Interviewer: The target is the S23 ribosomal protein from candidate-phyla bacteria, or possibly one domain of it: MAEDFKKLKIWQNAHELMLRVYELTNTFPKEETFNLTSQIRRAATSVSANIAEAQGRYHDAETIHFIYNARGSAEEVRSHLTACIDLDYISKKDFDKLEEEYIGLIKGMNSFIRSIKHKALN

The starting design is a 67-residue minibinder: MRELTYEEAWRLLADFVREKGEIDFDPDEVDETDLIKYFAFNVDPQDDEAYERFEALLAALRAARRR

Here is the predicted structure of the unmutated complex.
Amino acid sequence: MAEDFKKLKIWQNAHELMLRVYELTNTFPKEETFNLTSQIRRAATSVSANIAEAQGRYHDAETIHFIYNARGSAEEVRSHLTACIDLDYISKKDFDKLEEEYIGLIKGMNSFIRSIKHKALN
Amino acid sequence: MRELTYEEAWRLLADFVREKGEIDFDPDEVDETDLIKYFAFNVDPQDDEAYERFEALLAALRAARRR
């Protein structure tokens, strides 16, 4: 890759989602500062960080490893979002929108993993 | 309806990745793995139609290679 990771659409999408998670969690009860708030923010930040790491790798196996990690972190965000709506910390509208966007990001990662692994087995 | 030759499939895939990824590269200097990475990193993951088309074009390329 010849360009900075900040220009990558998949990174930009993950980064924007992370910023929205930070904004959403600003209103959470202070009791959650070192629990749900910190856990969901860490997971959301990890998605974009792993995408940036994947861009910097030469070997397909290393690239796939970081995309697997990004996918796992995105699934973790979805688990925390479910807790957020079940605890009435966020609206259904906010939950549905973030859930849909993280699912889209995961689908993109699955497509990438599938494409690389299929080539390796051939 | 005609099956694509390998060269036709390669050109279609490379051109699609350049257009959708809004990136420039020399198709003669890259391989299939490069196209996969270029697409995944430069195309909006929310663009379901682009991903479906990419996978279809990649499948066609792989089928043409096997013949």

How does it sit?

Designer: Its second and third helices and their connecting loop lie against a mostly helical surface. Binder Ile36, Lys37 and Ala40 gather around target Phe112, while binder Phe41 rests on target Leu8, Ala54 and Gln55. The third helix follows the target from Gly108 to Lys119. All structures and binding effects here are predictions, with nothing made or measured.

Interviewer: What happens with binder lysine 37 to glutamine and glutamine 46 to methionine?

Designer: Predicted affinity is lower, and the mutant has no reliable pose. Lys37 originally forms a salt bridge with target Asp60, and Gln46 hydrogen-bonds to target Asn13 and the Glu101 backbone. Losing either the charge or the amide could matter.

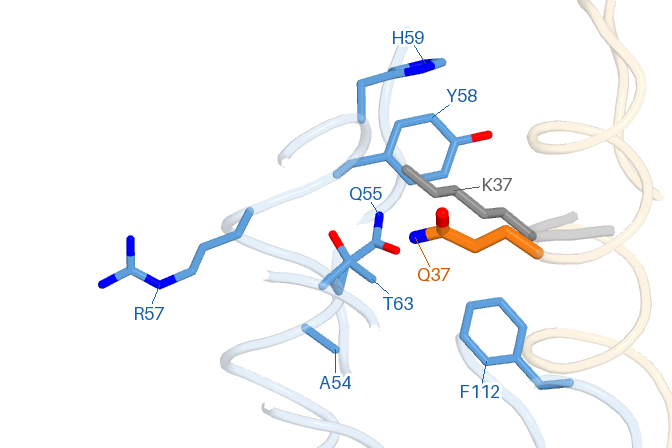
Lysine 37 to glutamine near target Thr63 and Phe112, with the old side chain gray, the new one orange and target residues blue. Each close-up shows one of several predicted models, with close polar atoms joined by dashes; the text follows the consensus of the predictions, so the two can differ.

Interviewer: And alanine 40 to isoleucine?

Designer: It is predicted to be harmless, but brings no gain and is not kept. Isoleucine retains target Phe112 and reaches Ser111, while binder Arg62 loses its hydrogen bond to target His118, perhaps offsetting the extra packing.

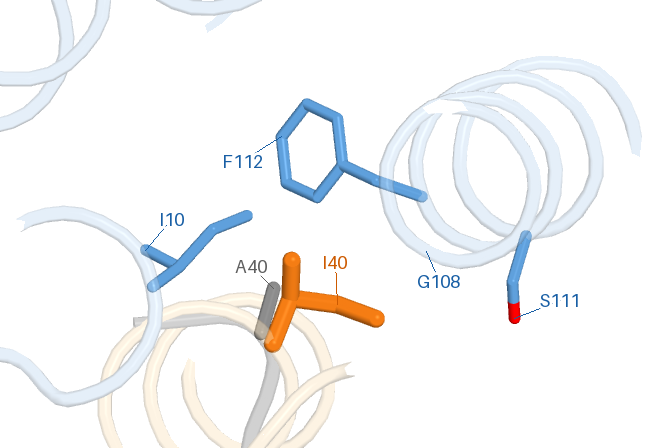
Alanine 40 to isoleucine beside target Ser111 and Phe112.

Interviewer: Glutamate 32 to tryptophan, with glutamine 46 to threonine?

Designer: That ranks worse, with no dependable placement. Glu32, on the second helix, only grazes target Lys119. Threonine may be too short for Gln46's hydrogen bonds, though either replacement could be responsible.

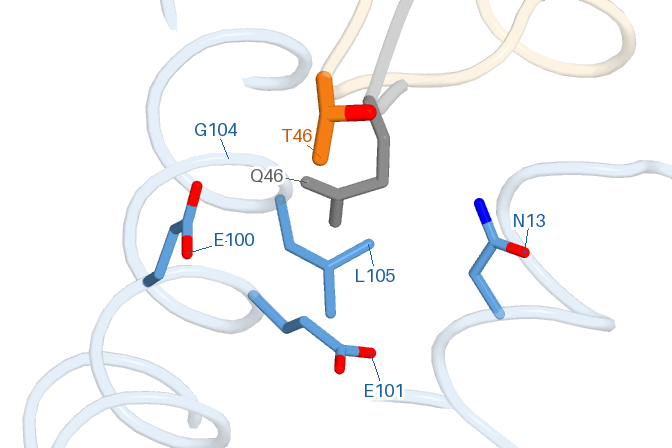
Glutamine 46 to threonine near target Asn13 and Glu101.

Interviewer: What about tyrosine 51 to valine?

Designer: Predicted affinity decreases, and the pose becomes uncertain. The tyrosine ring, on the third helix, lies over target Gly108 and Ser111. Glycine leaves the backbone exposed for a flat ring to cover, and short, branched valine probably cannot reach it.

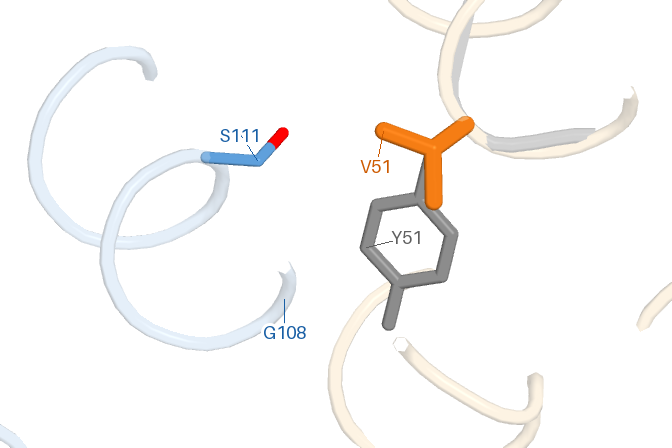
Tyrosine 51 to valine, overlaid on the earlier pose beside target Gly108 and Ser111.

Interviewer: Isoleucine 36 to glutamine, plus glutamate 55 to arginine?

Designer: The pair is predicted to be harmful, and no clear pose emerges. Ile36 packs against target Phe112, Ser115 and Ile116, a largely nonpolar patch. Binder Glu55 hydrogen-bonds to target Ser111 and pairs with Arg114. Glutamine may suit the patch poorly, and arginine would face a like charge.

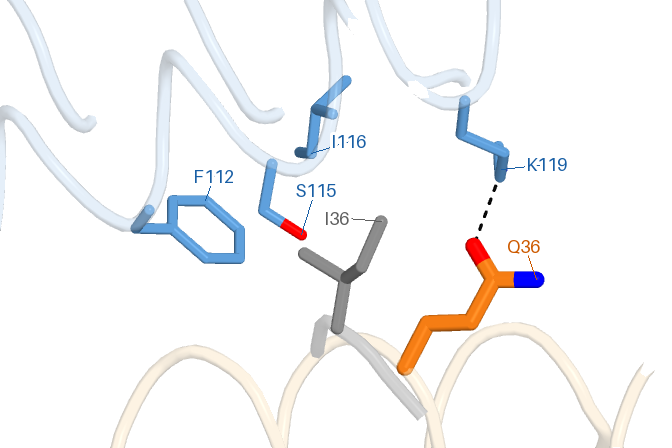
Isoleucine 36 to glutamine beside target Phe112 and Ile116.

Interviewer: Threonine 33 to aspartate and glutamine 46 to arginine?

Designer: This mutant ranks worse and cannot be placed reliably. Thr33, on the second helix, originally hydrogen-bonds to target Lys119. Aspartate might be repelled by nearby target Asp60, or arginine might disrupt the binder loop's hydrogen bonds.

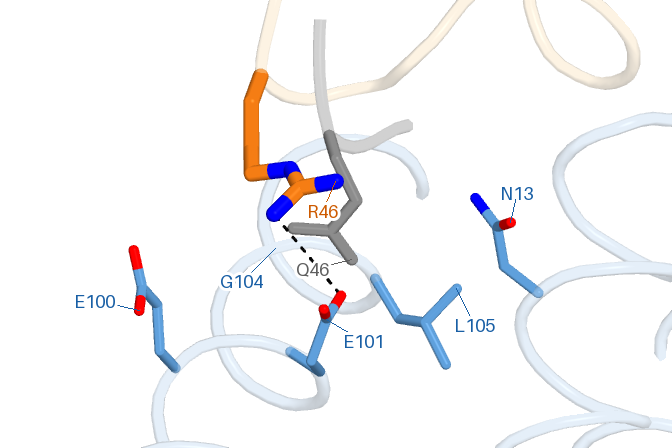
Glutamine 46 to arginine near target Asn13 and Glu101.

Interviewer: How about isoleucine 36 to histidine with glutamate 55 to tyrosine?

Designer: Predicted affinity is lower. Without a trustworthy pose, I can only infer that a polar ring fits poorly against target Phe112, or that losing the salt bridge to target Arg114 is costly.

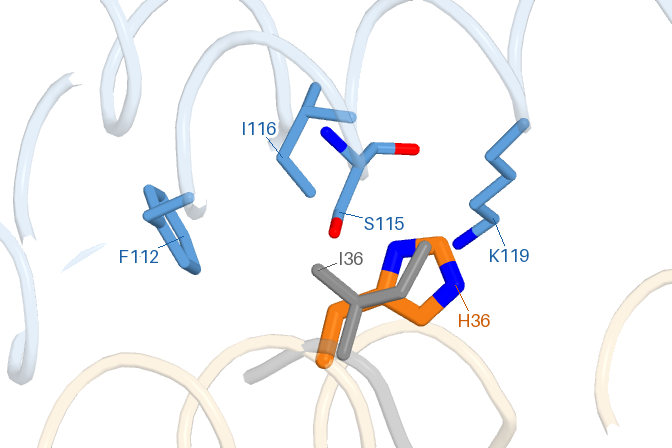
Isoleucine 36 to histidine beside target Phe112 and Ile116.

Interviewer: Valine 43 to glutamate and glutamate 55 to glutamine?

Designer: Together they are predicted to be damaging, leaving the pose unresolved. Val43, in the loop, only brushes target Lys9. Glutamine keeps Glu55's length without its charge, which may matter opposite target Arg114, but the two effects cannot be separated.

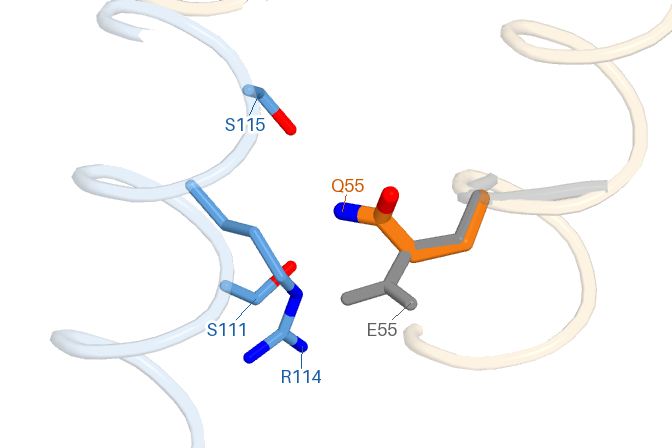
Glutamate 55 to glutamine, overlaid on the earlier pose near target Ser111 and Arg114.

Interviewer: And valine 43 to tryptophan alone?

Designer: It ranks worse, with no settled pose. Valine's marginal contact with target Lys9 does not explain that; perhaps the loop's shape depends on it.

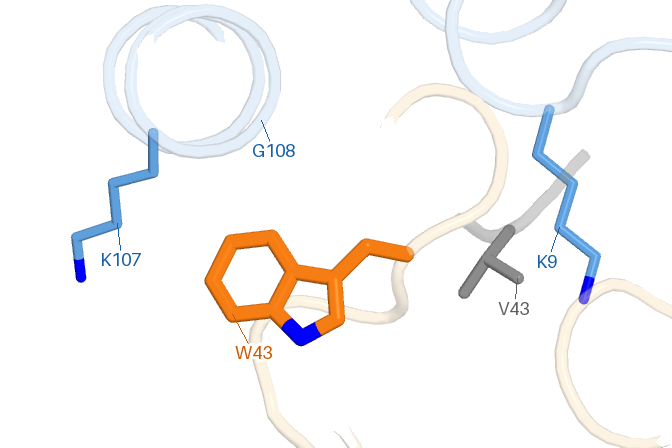
Valine 43 to tryptophan near target Lys9 and Lys107.

Interviewer: Glutamate 55 to aspartate?

Designer: Predicted affinity decreases, and the placement is unreliable. The charge stays, but the side chain is one carbon shorter, suggesting that reach toward target Ser111 and Arg114 matters.

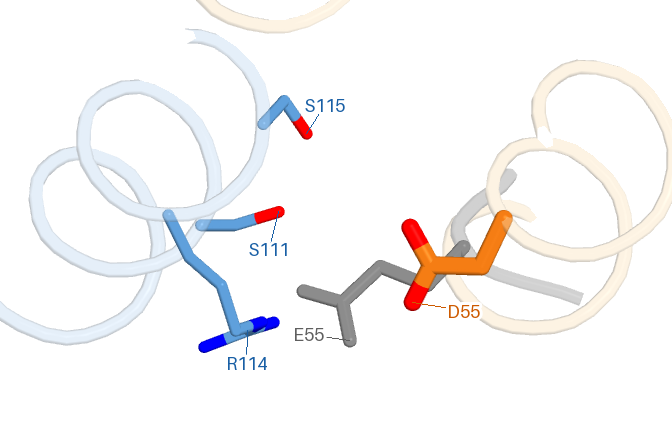
Glutamate 55 to aspartate beside target Ser111 and Arg114.

Interviewer: Isoleucine 36 to arginine, with tyrosine 51 to glutamate?

Designer: That is predicted to be harmful, and yields no convincing pose. Both replacements put charge where uncharged side chains cover the target, at its Phe112 and Gly108 respectively. Burying either charge is probably costly.

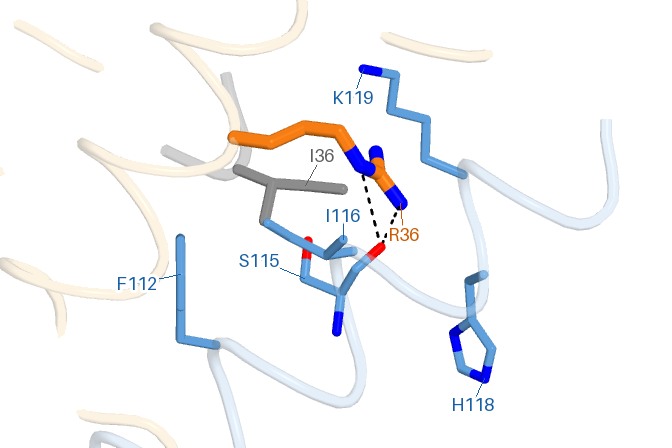
Isoleucine 36 to arginine near target Phe112, Ile116 and Lys119.

Interviewer: Isoleucine 36 to aspartate and lysine 37 to arginine?

Designer: The mutant ranks worse, with its position in doubt. Aspartate lacks isoleucine's nonpolar surface for target Phe112 and Ile116. Arginine preserves lysine's charge, but its bulkier tip could also contribute.

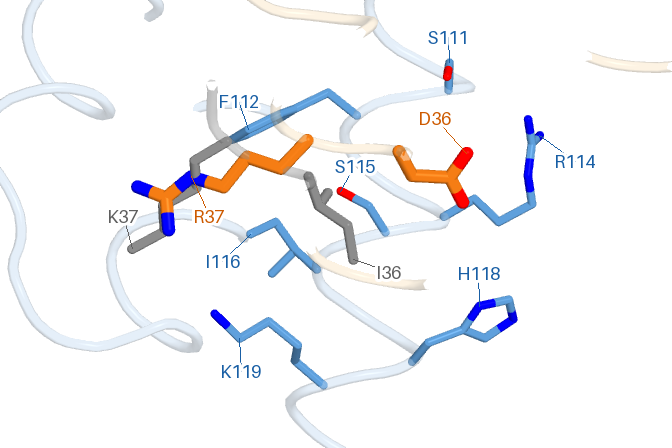
Isoleucine 36 to aspartate and lysine 37 to arginine near target Phe112 and Ile116.

Interviewer: What does threonine 33 to serine do?

Designer: Predicted affinity is about unchanged, so it is not kept. Serine hydrogen-bonds to target Asp60 instead of Lys119, and binder Arg62 stops packing against that lysine. It looks like an even exchange.

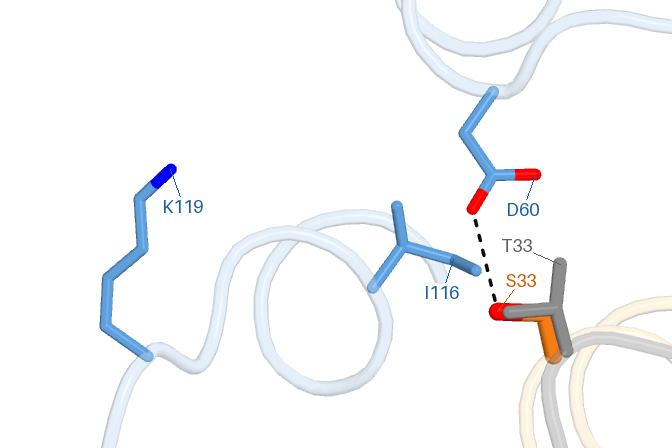
Threonine 33 to serine near target Asp60 and Lys119.

Interviewer: And threonine 33 to arginine?

Designer: It is predicted to be tolerated, without gain, so the start remains the best design so far. Arginine forms a salt bridge with target Asp60, while binder Lys37 loses its own, along with its contact with target Thr63. One bridge seems simply to replace another.

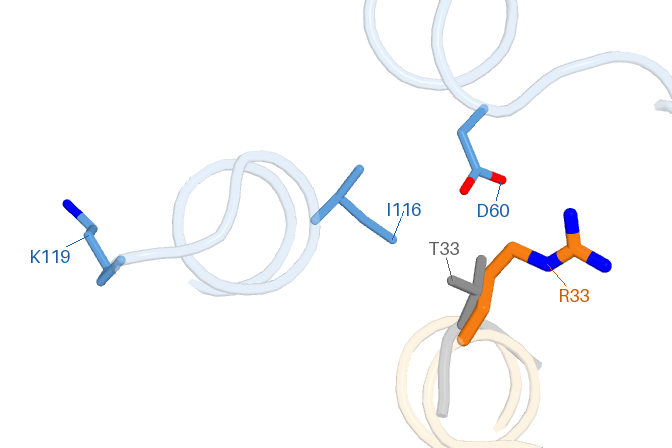
Threonine 33 to arginine near target Asp60 and Lys119.

Interviewer: Tyrosine 51 to phenylalanine?

Designer: Predicted affinity is higher, making this the best design so far. The ring still covers target Gly108 and Ser111 without its hydroxyl. Elsewhere, binder Phe41 gains a backbone hydrogen bond with target Ile10 and packing against Ile67. Given the valine result, the ring seems to be what counts, and dropping the hydroxyl may let the binder settle closer.

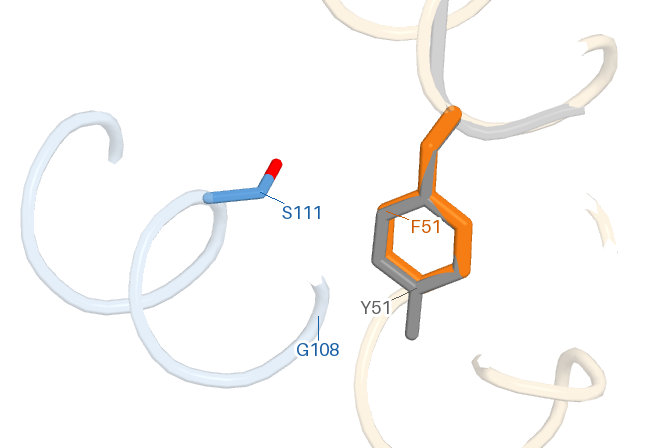
Tyrosine 51 to phenylalanine beside target Gly108 and Ser111.

Interviewer: On that design, threonine 33 to serine with arginine 62 to tryptophan?

Designer: The pair ranks better, and both are kept. Thr33 only skims the target in that design, whereas serine hydrogen-bonds to target Asp60 and Lys119. Tryptophan, on the third helix, gives up arginine's hydrogen bond to the target Ser115 backbone but spreads across His118, Lys119 and Asn122. Binder Ile36 also reaches target Lys119, and binder Lys37 trades its salt bridge for hydrogen bonds to the target backbone at Ala54 and Gln55. Serine's earlier neutral result hints that tryptophan matters more, but the background differs.

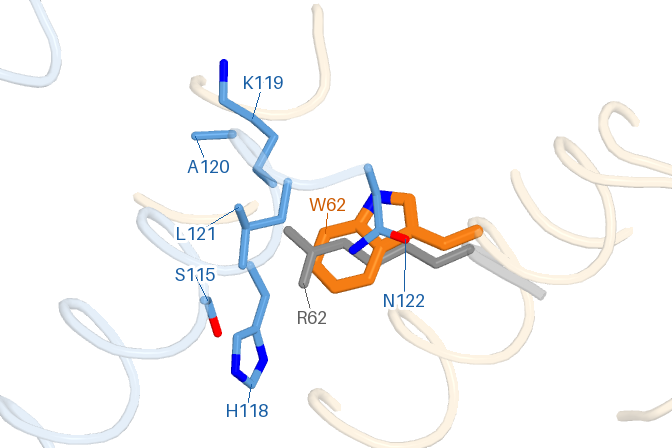
Arginine 62 to tryptophan beside target His118, Lys119 and Asn122.

Interviewer: What about glutamate 32 to leucine?

Designer: Predicted affinity is far lower, so glutamate stays. Both side chains rest against target Lys119, so the contacts do not explain the drop. Glutamate's attraction to that lysine may matter even without a salt bridge.

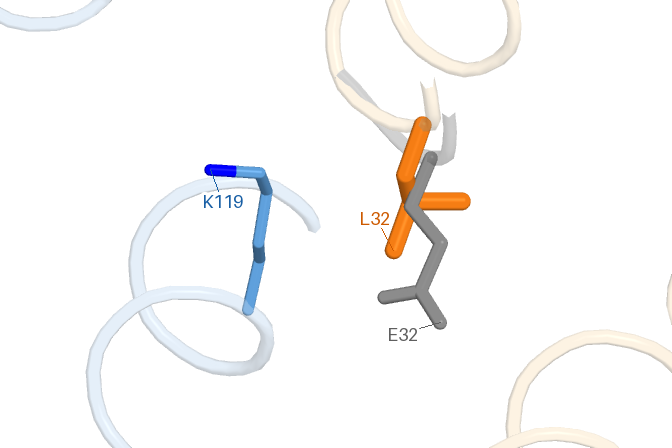
Glutamate 32 to leucine beside target Lys119.

Interviewer: Asparagine 42 to histidine and aspartate 48 to serine?

Designer: They are predicted to be advantageous together, and both carry forward. In the loop, histidine packs against target Leu8, which asparagine hardly reaches. On the third helix, serine loses aspartate's salt bridge to target Lys107 and finds no steady partner. The new packing may outweigh that loss, but neither replacement is seen alone.

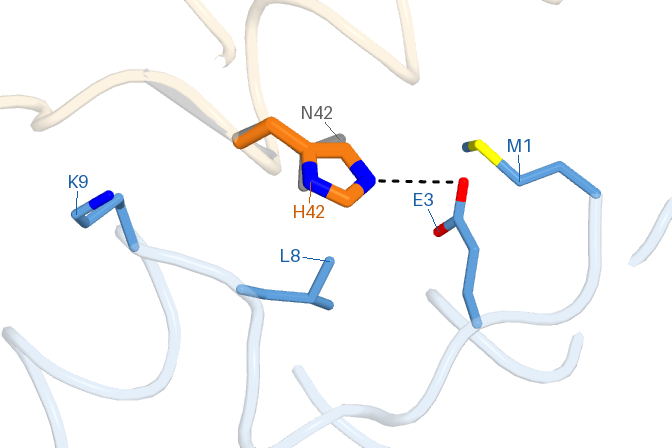
Asparagine 42 to histidine near target Leu8 and Lys9.

Interviewer: Phenylalanine 41 to histidine, with proline 45 to arginine?

Designer: This ranks far worse than the best design so far, with no credible pose. Phe41 nestles among target Leu8, Ile10, Ala54, Gln55, Ile67 and Phe112, while binder Pro45 meets target Ile10, Asn13 and Leu105. Polar or charged side chains probably suit these largely hydrophobic sites poorly, and losing proline may loosen the loop.

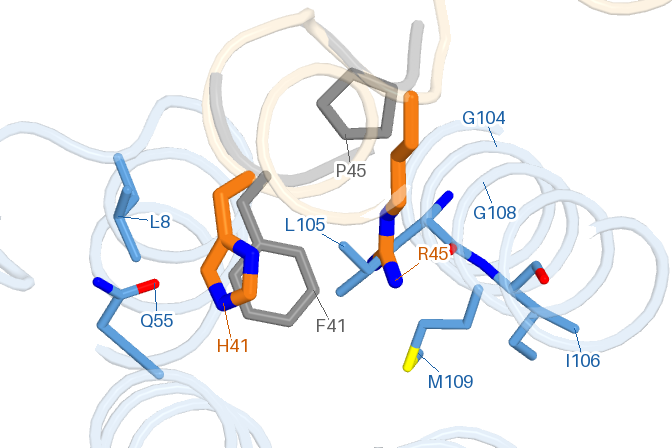
Phenylalanine 41 to histidine and proline 45 to arginine, overlaid on the earlier pose near target Leu8, Gln55 and Leu105.

Interviewer: Which design is best overall?

Designer: The one carrying Ser33, His42, Ser48, Phe51 and Trp62. It ranks far better than the start, with a confidently predicted interface: MRELTYEEAWRLLADFVREKGEIDFDPDEVDESDLIKYFAFHVDPQDSEAFERFEALLAALWAARRR

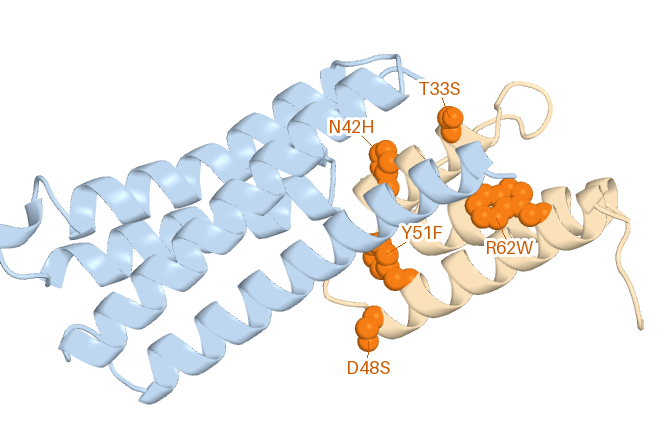
The final complex, with the target pale blue, the binder pale orange and side chains that differ from the start as orange spheres.

Interviewer: So what does this target want from a binder?

Designer: The predictions favor a hydrophobic core: binder Ile36, Ala40 and Phe41 around target Phe112, Pro45 against target Ile10 and Leu105, and a plain aromatic ring at binder position 51 over target Gly108.

Around it, they favor glutamate at 55 for target Ser111 and Arg114, glutamate at 32 near target Lys119, and hydrogen bonding from binder Ser33, Lys37 and Gln46. Binder His42 and Trp62 extend the packing. The evidence for positions 36, 37, 41, 42, 45, 46 and 62 comes only from contacts and paired replacements, so it is less certain.

The predictions argue against polar or charged side chains in the core, shortening Glu55, removing the ring at 51, leucine at 32 and tryptophan at 43.